Designing a minibinder against an Allochromatium prepilin-type protein

A long, partly greasy helix is awkward to bind: it offers little in the way of a pocket, and any polar group that a binder covers needs a partner to replace water. That was the problem posed by this prepilin-type N-terminal cleavage/methylation domain-containing protein from Allochromatium, where the site ran along a helix and onto neighbouring strands. All structures and binding effects here were computed predictions, not measurements.

Target: MRRTTFDQGRRRDQRGFSLNEALISLTVLTSGLLTLAQFQGDLHENRRQTKAQTTAINLVLDKVEELRDLAAGGETLQDGEDIAAERPGDSTRFARSWTIRPGAQSGVDEVRVVARWEGAGGELRTTGLRTLIAP

Starting binder, 94 residues: DDKKEKKKIKKLVMKLMKLRFKQYKKIFKELLEMAKEYKKQKKLVKKFENEEDEFYFEQPEEFKKQFKKYIKLFLINFFLFLVVVIILFKLLFK

Computed backbone of the complex, before any changes:
Amino acid sequence: MRRTTFDQGRRRDQRGFSLNEALISLTVLTSGLLTLAQFQGDLHENRRQTKAQTTAINLVLDKVEELRDLAAGGETLQDGEDIAAERPGDSTRFARSWTIRPGAQSGVDEVRVVARWEGAGGELRTTGLRTLIAP
Amino acid sequence: DDKKEKKKIKKLVMKLMKLRFKQYKKIFKELLEMAKEYKKQKKLVKKFENEEDEFYFEQPEEFKKQFKKYIKLFLINFFLFLVVVIILFKLLFK
């Protein structure tokens, strides 16, 4: 009598990875990948905007320093605007403008420098600094 | 034939687990870069904080709020993924 054959057959049928378990696993893993892809896209865009803001801050500070150098050289500060350089890789253009107003004290100018650029989705973003400059 | 199909499914499951782990590595690197960029902005602003200057920047509290949101979502998702991995490991390599 072959009793061992019956026992082995049943053990094999009960030990395998079931088709239902495989389908559930694939569904969970696949839906998780889609969710992570959306999250990663959001995070990447936020990082791009944060880097653009850092660049804008640097461009504002660069102009402030330039104006301080001009004032130290005895030049009268004047309003102006320009298009500032963008970092390699992405084409983000920064529109930079500055305005000069008399400060509260004689010989001191109130300087406002602003950088504007286009964010994701086309919205305009602004960063700037108001400072006092004396010769 | 049936064994071949199960082997293909196991291979696909392993591939998807590797892809998801690779994606978590990418997201973690992006979170680190976000923190670095925040530190860079804070350093730039600090040069002018001790004077009568006014900055028109995104406030640090708004950045912390966004960063905490991303960290929380990342940790929850990664923990759930690890639980799924442990379960699948017991099922596939038992």

Every change was made to the binder, starting from the running best.

Trial 1. E54I and E58I replaced a strand glutamate that formed a salt bridge and backbone hydrogen bond with target Arg130, and a helical one that grazed target Gln53. This variant matched the running best in predicted binding and was set aside. Ile54 only brushed target Gly128 and Leu129, suggesting that the Arg130 pairing was dispensable here.

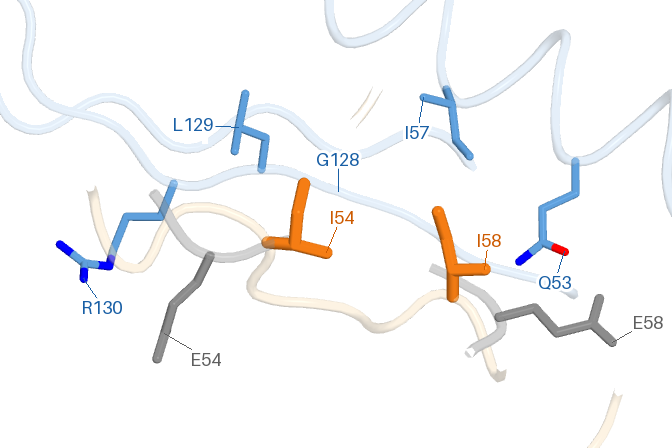
E54I and E58I near target Gln53, Leu129 and Arg130, with old side chains gray, new ones orange and target residues blue. These views use one predicted model apiece and draw its polar contacts as dashes; the text goes by what most predictions agree on, which may be fewer bonds.

Trial 2. E37M, L44M and F48Y changed a hydrogen bond partner of target Thr54 and two hydrophobic residues touching target Leu61. Expected binding was essentially unaltered, and none was kept. Met37 traded Thr54 for packing on target Arg47, Met44 left Leu61, and Tyr48 held the old contacts. Gains and losses may have cancelled.

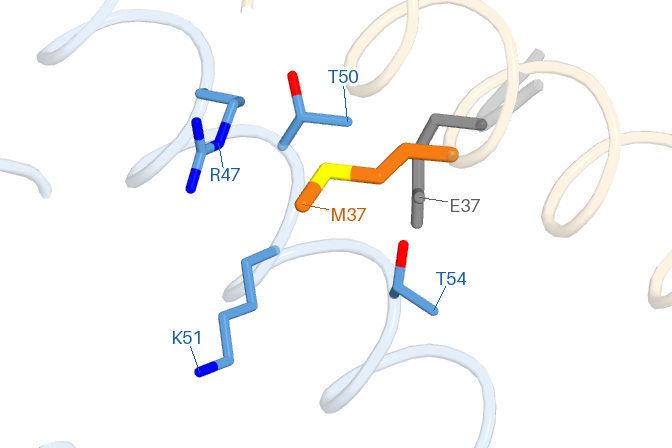
E37M beside target Arg47, Thr50, Lys51 and Thr54.

Trial 3. Y70F and L88A altered residues resting on target Phe39, Leu43 and Asn46, and on target Ser25 and Leu29, respectively. The swap left an about equally good predicted binder and was dropped. Phe70 added target Asp42 while Ala88 lost contact, so neither the hydroxyl nor the leucine seemed essential.

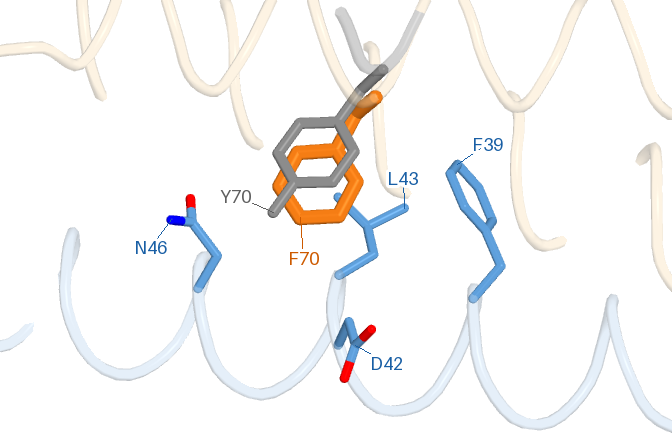
Y70F beside target Phe39, Asp42, Leu43 and Asn46.

Trial 4. F48I, Y56F and E58A came next. Phe48 had touched target Leu61 and Leu129, Tyr56 had hydrogen bonded to target Arg112 and Gly128, and Glu58 had made little contact. Modelled binding was level with the running best, which stayed. Ile48 kept only Leu61, while Phe56 gave up those bonds for packing that included target Val114, perhaps an even exchange.

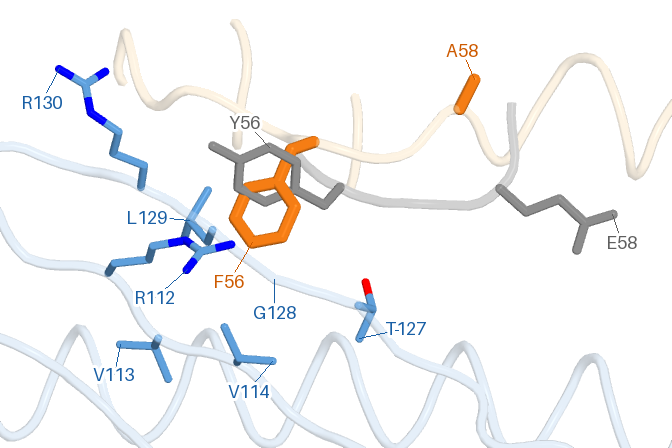
Y56F and E58A near target Arg112, Val114, Gly128 and Leu129.

Trial 5. R20N and Q23M changed first-helix residues lying against target Leu36, with Arg20 also on Gly32 and Leu33. Predicted binding improved, making this the running best. Asn20 hydrogen bonded to the backbone of target Leu29 and Leu33, and Met23 spread across target Leu33, Leu36, Ala37 and Gln40. A compact amide and a flexible hydrophobe probably suited this leucine-rich stretch better than a charge and a polar neighbour, though neither was tested alone.

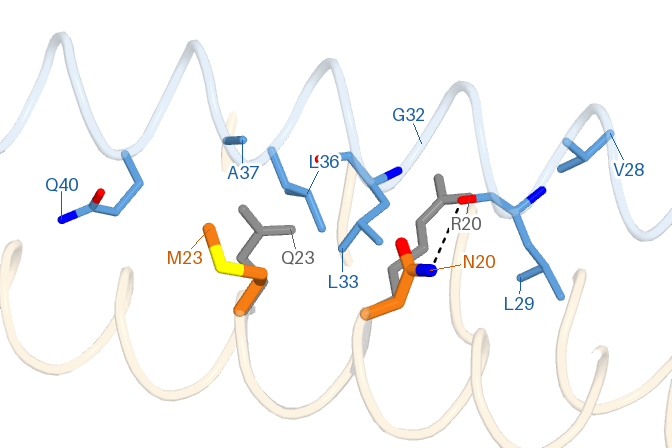
R20N and Q23M against target Leu29, Leu33, Leu36, Ala37 and Gln40.

Trial 6. E30D, E54I and Y70F were combined. Glu30 had bonded to target Gln40, His44 and Arg47, Glu54 had grazed target Arg130, and Tyr70 had bonded to target Asp42. The result was a predicted binder of similar strength, not retained. Asp30 lost His44 but kept Gln40 and the Arg47 salt bridge, so a shorter acid apparently sufficed. Ile54 made a backbone bond to Arg130, and Phe70 merely packed on Asp42.

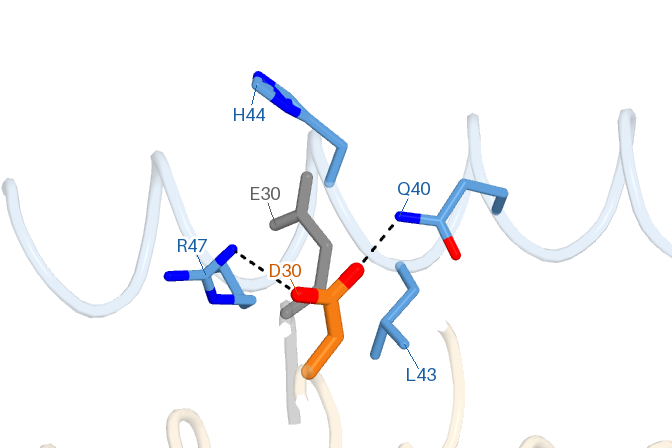
E30D among target Gln40, Leu43, His44 and Arg47.

Trial 7. E5L and Y56H replaced a residue outside the interface and one now barely reaching target Gly128. This design tied the running best in predicted binding and was discarded. Leu5 touched nothing, while His56 made backbone hydrogen bonds with target Thr127 and Gly128. The contacts did not explain why those brought no gain.

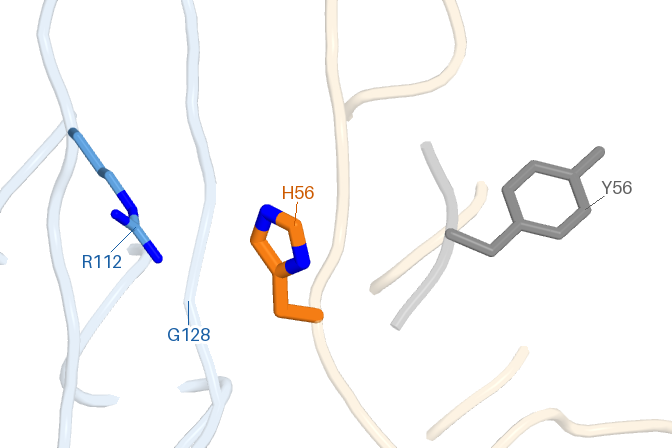
Y56H near target Arg112 and Gly128, with the old binder laid onto the new pose.

Trial 8. F55L, P60L and N77M changed a loop residue skimming target Gly128 and Leu129, and two second-helix residues without steady contacts. Binding was expected to improve, and all three were carried forward. Leu55 settled on target Thr127, and Met77 reached target Leu36 and Phe39, plausibly extending the hydrophobic surface. Leu60 made no contact, though removing proline may have steadied the helix. Their contributions could not be separated.

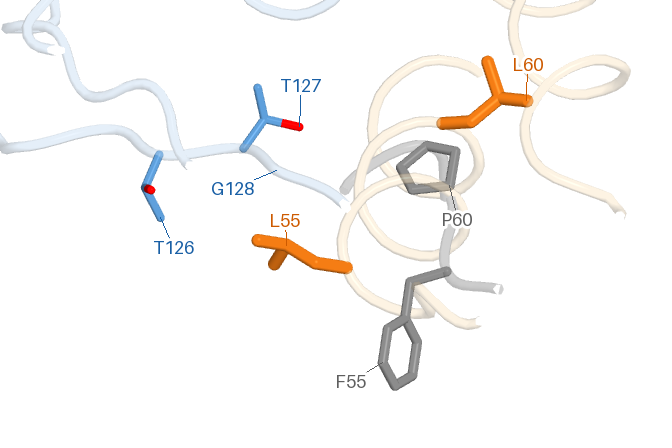
F55L and P60L near target Thr126, Thr127 and Gly128, with the old binder laid onto the new pose.

Trial 9. M34I, D53H and F74A replaced residues touching target Arg47, Leu129 and Phe39, respectively. Together they gave a stronger predicted binder, the new running best. Ile34 packed on target Leu43 and Asn46 as well as Arg47, His53 stayed on Leu129 without the former hydrogen bond, and Ala74 still met Phe39. Closer seating of the helices was one possible reason, but no change was isolated.

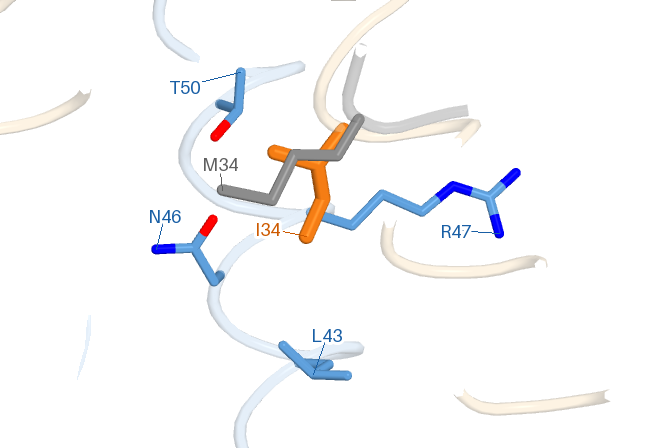
M34I beside target Leu43, Asn46, Arg47 and Thr50.

Trial 10. L19A and K40R altered a contact with target Leu33 and a glancing one with target Thr54. The pair performed like the running best in predicted binding and was not kept. Ala19 still touched Leu33 and Arg40 made no steady contact, suggesting that both positions were peripheral.

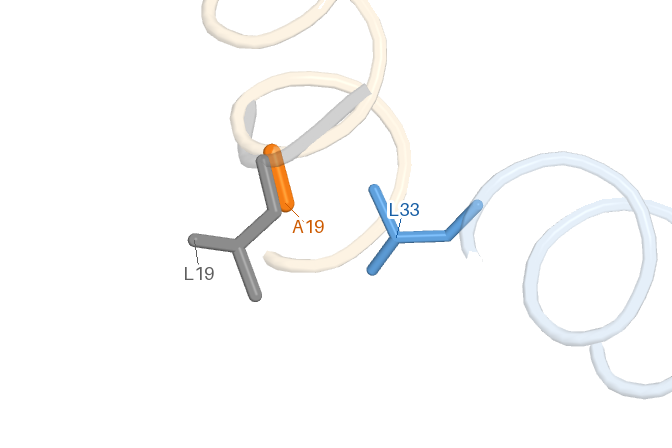
L19A beside target Leu33.

Trial 11. V13I, Y24F and L88I were conservative changes to residues on target Leu26, Leu36, and Ser25 and Leu29, respectively. Expected binding hardly moved, so the running best stood. All held their contacts, and Ile13 added target Phe17 and Ser25. This greasy stretch seemed indifferent among similar hydrophobes.

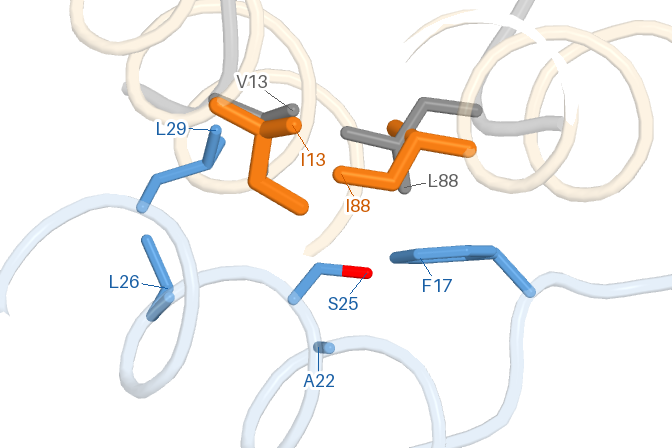
V13I and L88I along target Phe17, Ser25, Leu26 and Leu29.

Trial 12. E33W, Q41Y and L91I were tried together. Glu33 had touched target Arg47, Gln41 had hydrogen bonded to target Thr54 and the Thr50 backbone, and Leu91 had met target Phe17 and Glu21. The swap left a far weaker predicted binder and was rejected. Trp33 and Ile91 kept their partners, but Tyr41 lost both threonines and bonded to target Gln53 instead. That made it the likeliest cause, since a ring cannot mimic the amide's geometry.

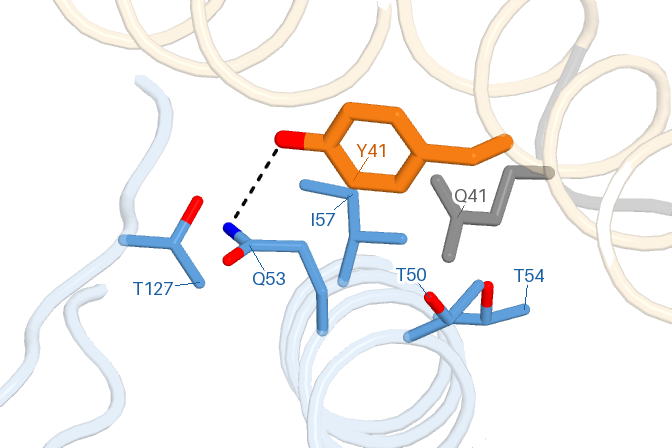
Q41Y near target Thr50, Gln53, Thr54 and Ile57.

Trial 13. Y24L, E52F and L55N changed residues that packed on target Leu36, paired with target Arg130 and brushed target Thr126. This variant equalled the running best in modelled binding and was left behind. Leu24 stayed on Leu36 and Asn55 lost contact. Phe52 gave up the salt bridge but kept the backbone hydrogen bond, suggesting that the charge was optional.

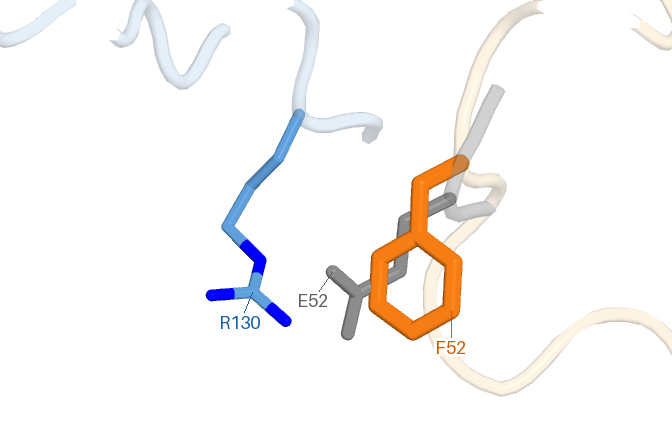
E52F beside target Arg130.

Trial 14. L31Y, Q41F and F81Y replaced a contact with target Leu43, the amide bonded to target Thr50 and Thr54, and a faint contact with target Leu29. Predicted binding fell sharply, and the set was dropped. Neither tyrosine made steady contact, Phe41 touched only target Ile57, and binder Glu37 also lost its Thr54 bond. Stripping the threonines of partners probably hurt, as may the lost Leu43 packing.

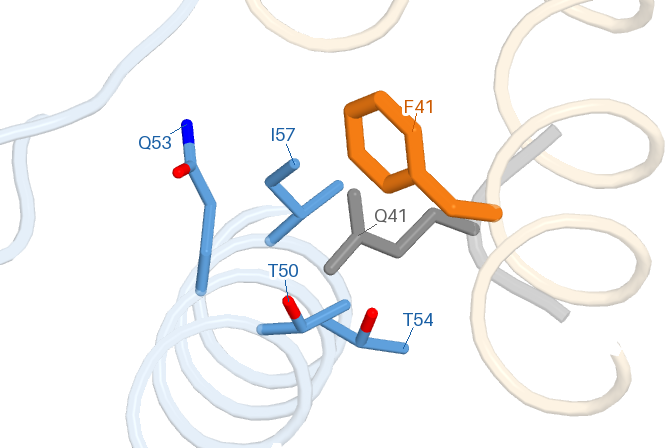
Q41F near target Thr50, Gln53, Thr54 and Ile57.

Trial 15. D2L, E37S and Q59F changed a residue away from the target, the glutamate bonded to target Thr54, and a glutamine bonded to target Gln53 and the Thr126 backbone. They made a much weaker predicted binder and were discarded. Ser37 scarcely reached target Thr50, and Phe59 only packed on Gln53. Methionine at 37 had been tolerated in trial 2, so lost reach there, or the lost Gln59 bonds, seemed likelier causes than lost charge.

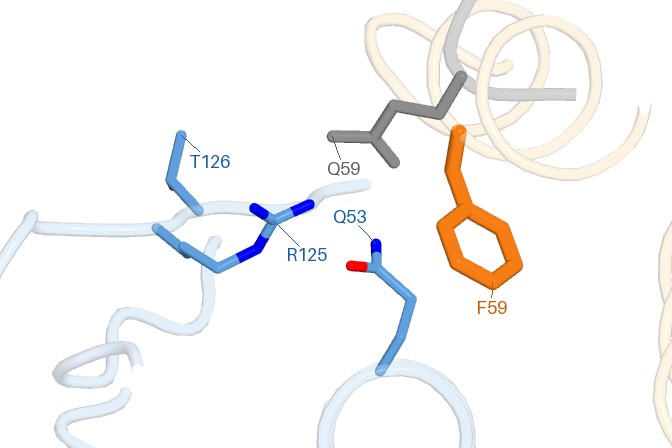
Q59F near target Gln53, Arg125 and Thr126.

Trial 16. Q41N, F48Y and E54D altered the partner of target Thr50 and Thr54, a ring on target Leu61 and Glu65, and an acid bridging target Arg112 and Arg130. This design underperformed the running best in predicted binding and was not kept. Asn41 retained only its Thr54 bond, Tyr48 only Leu61, and Asp54 nothing. Positions 48 and 54 had tolerated changes earlier, so the shortened amide was the main suspect.

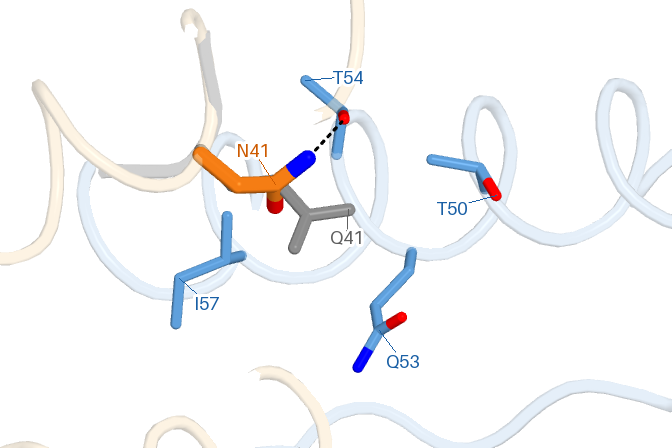
Q41N near target Thr50, Gln53, Thr54 and Ile57.

Trial 17. N20S, Y24R and Q66Y replaced the amide bonded to the target Leu29 backbone, a ring on target Leu36 and a residue grazing target Asn46. Expected binding was greatly diminished, and the running best stayed. The pose shifted, and Ser20 lost the bond, while Arg24 and Tyr66 packed on Leu36 and Asn46. Losing that anchor, or putting charge against leucine, may have unseated the helix.

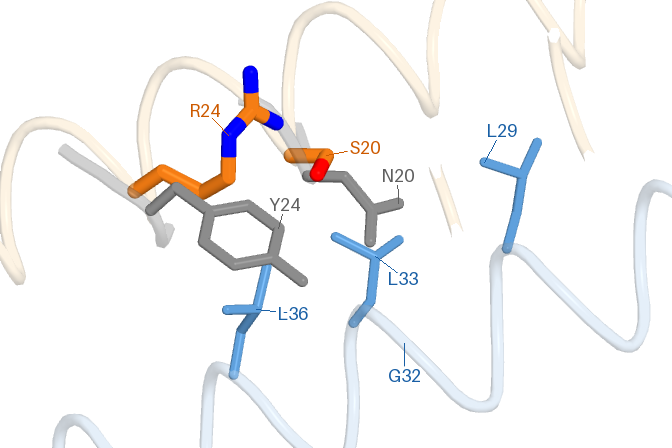
N20S and Y24R near target Leu29, Gly32, Leu33 and Leu36.

The overall best came from trial 9 and carried R20N, Q23M, M34I, D53H, F55L, P60L, F74A and N77M. It was predicted to bind far better than the start, with a confidently modelled interface.

Final binder: DDKKEKKKIKKLVMKLMKLNFKMYKKIFKELLEIAKEYKKQKKLVKKFENEEHELYFEQLEEFKKQFKKYIKLALIMFFLFLVVVIILFKLLFK

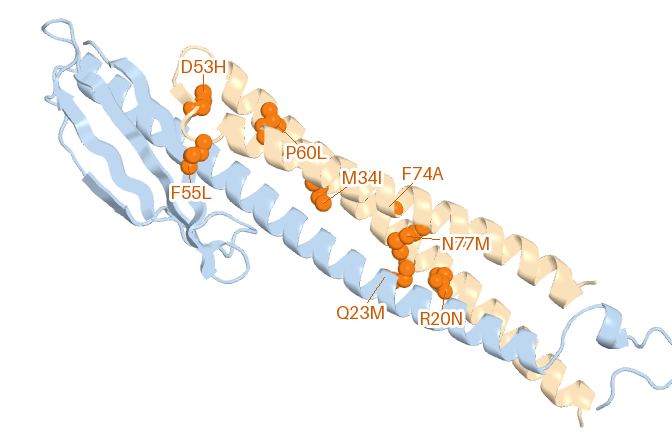
The final complex, with the target pale blue, the binder pale orange and changed side chains as orange spheres.

The predictions favored hydrophobic cover along target Leu26 through Leu43, supplied by binder residues including Leu16, Met23, Ile27, Leu31, Ile34 and Met77. Among these they favored well-placed polar groups: Asn20 against the target Leu29 backbone, and an acid at 30 facing target Gln40 and Arg47. Further along, they favored Gln41 bonding to target Thr50 and Thr54, a long side chain at 37, and Gln59 linking target Gln53 and Thr126. Salt bridges to target Arg130 looked negotiable.

They disfavored designs with a ring or shorter amide at 41, serine at 37 together with phenylalanine at 59, or serine at 20 together with arginine at 24. Because changes always came in groups, these assignments remained inferences, with glutamine at 41 the best supported.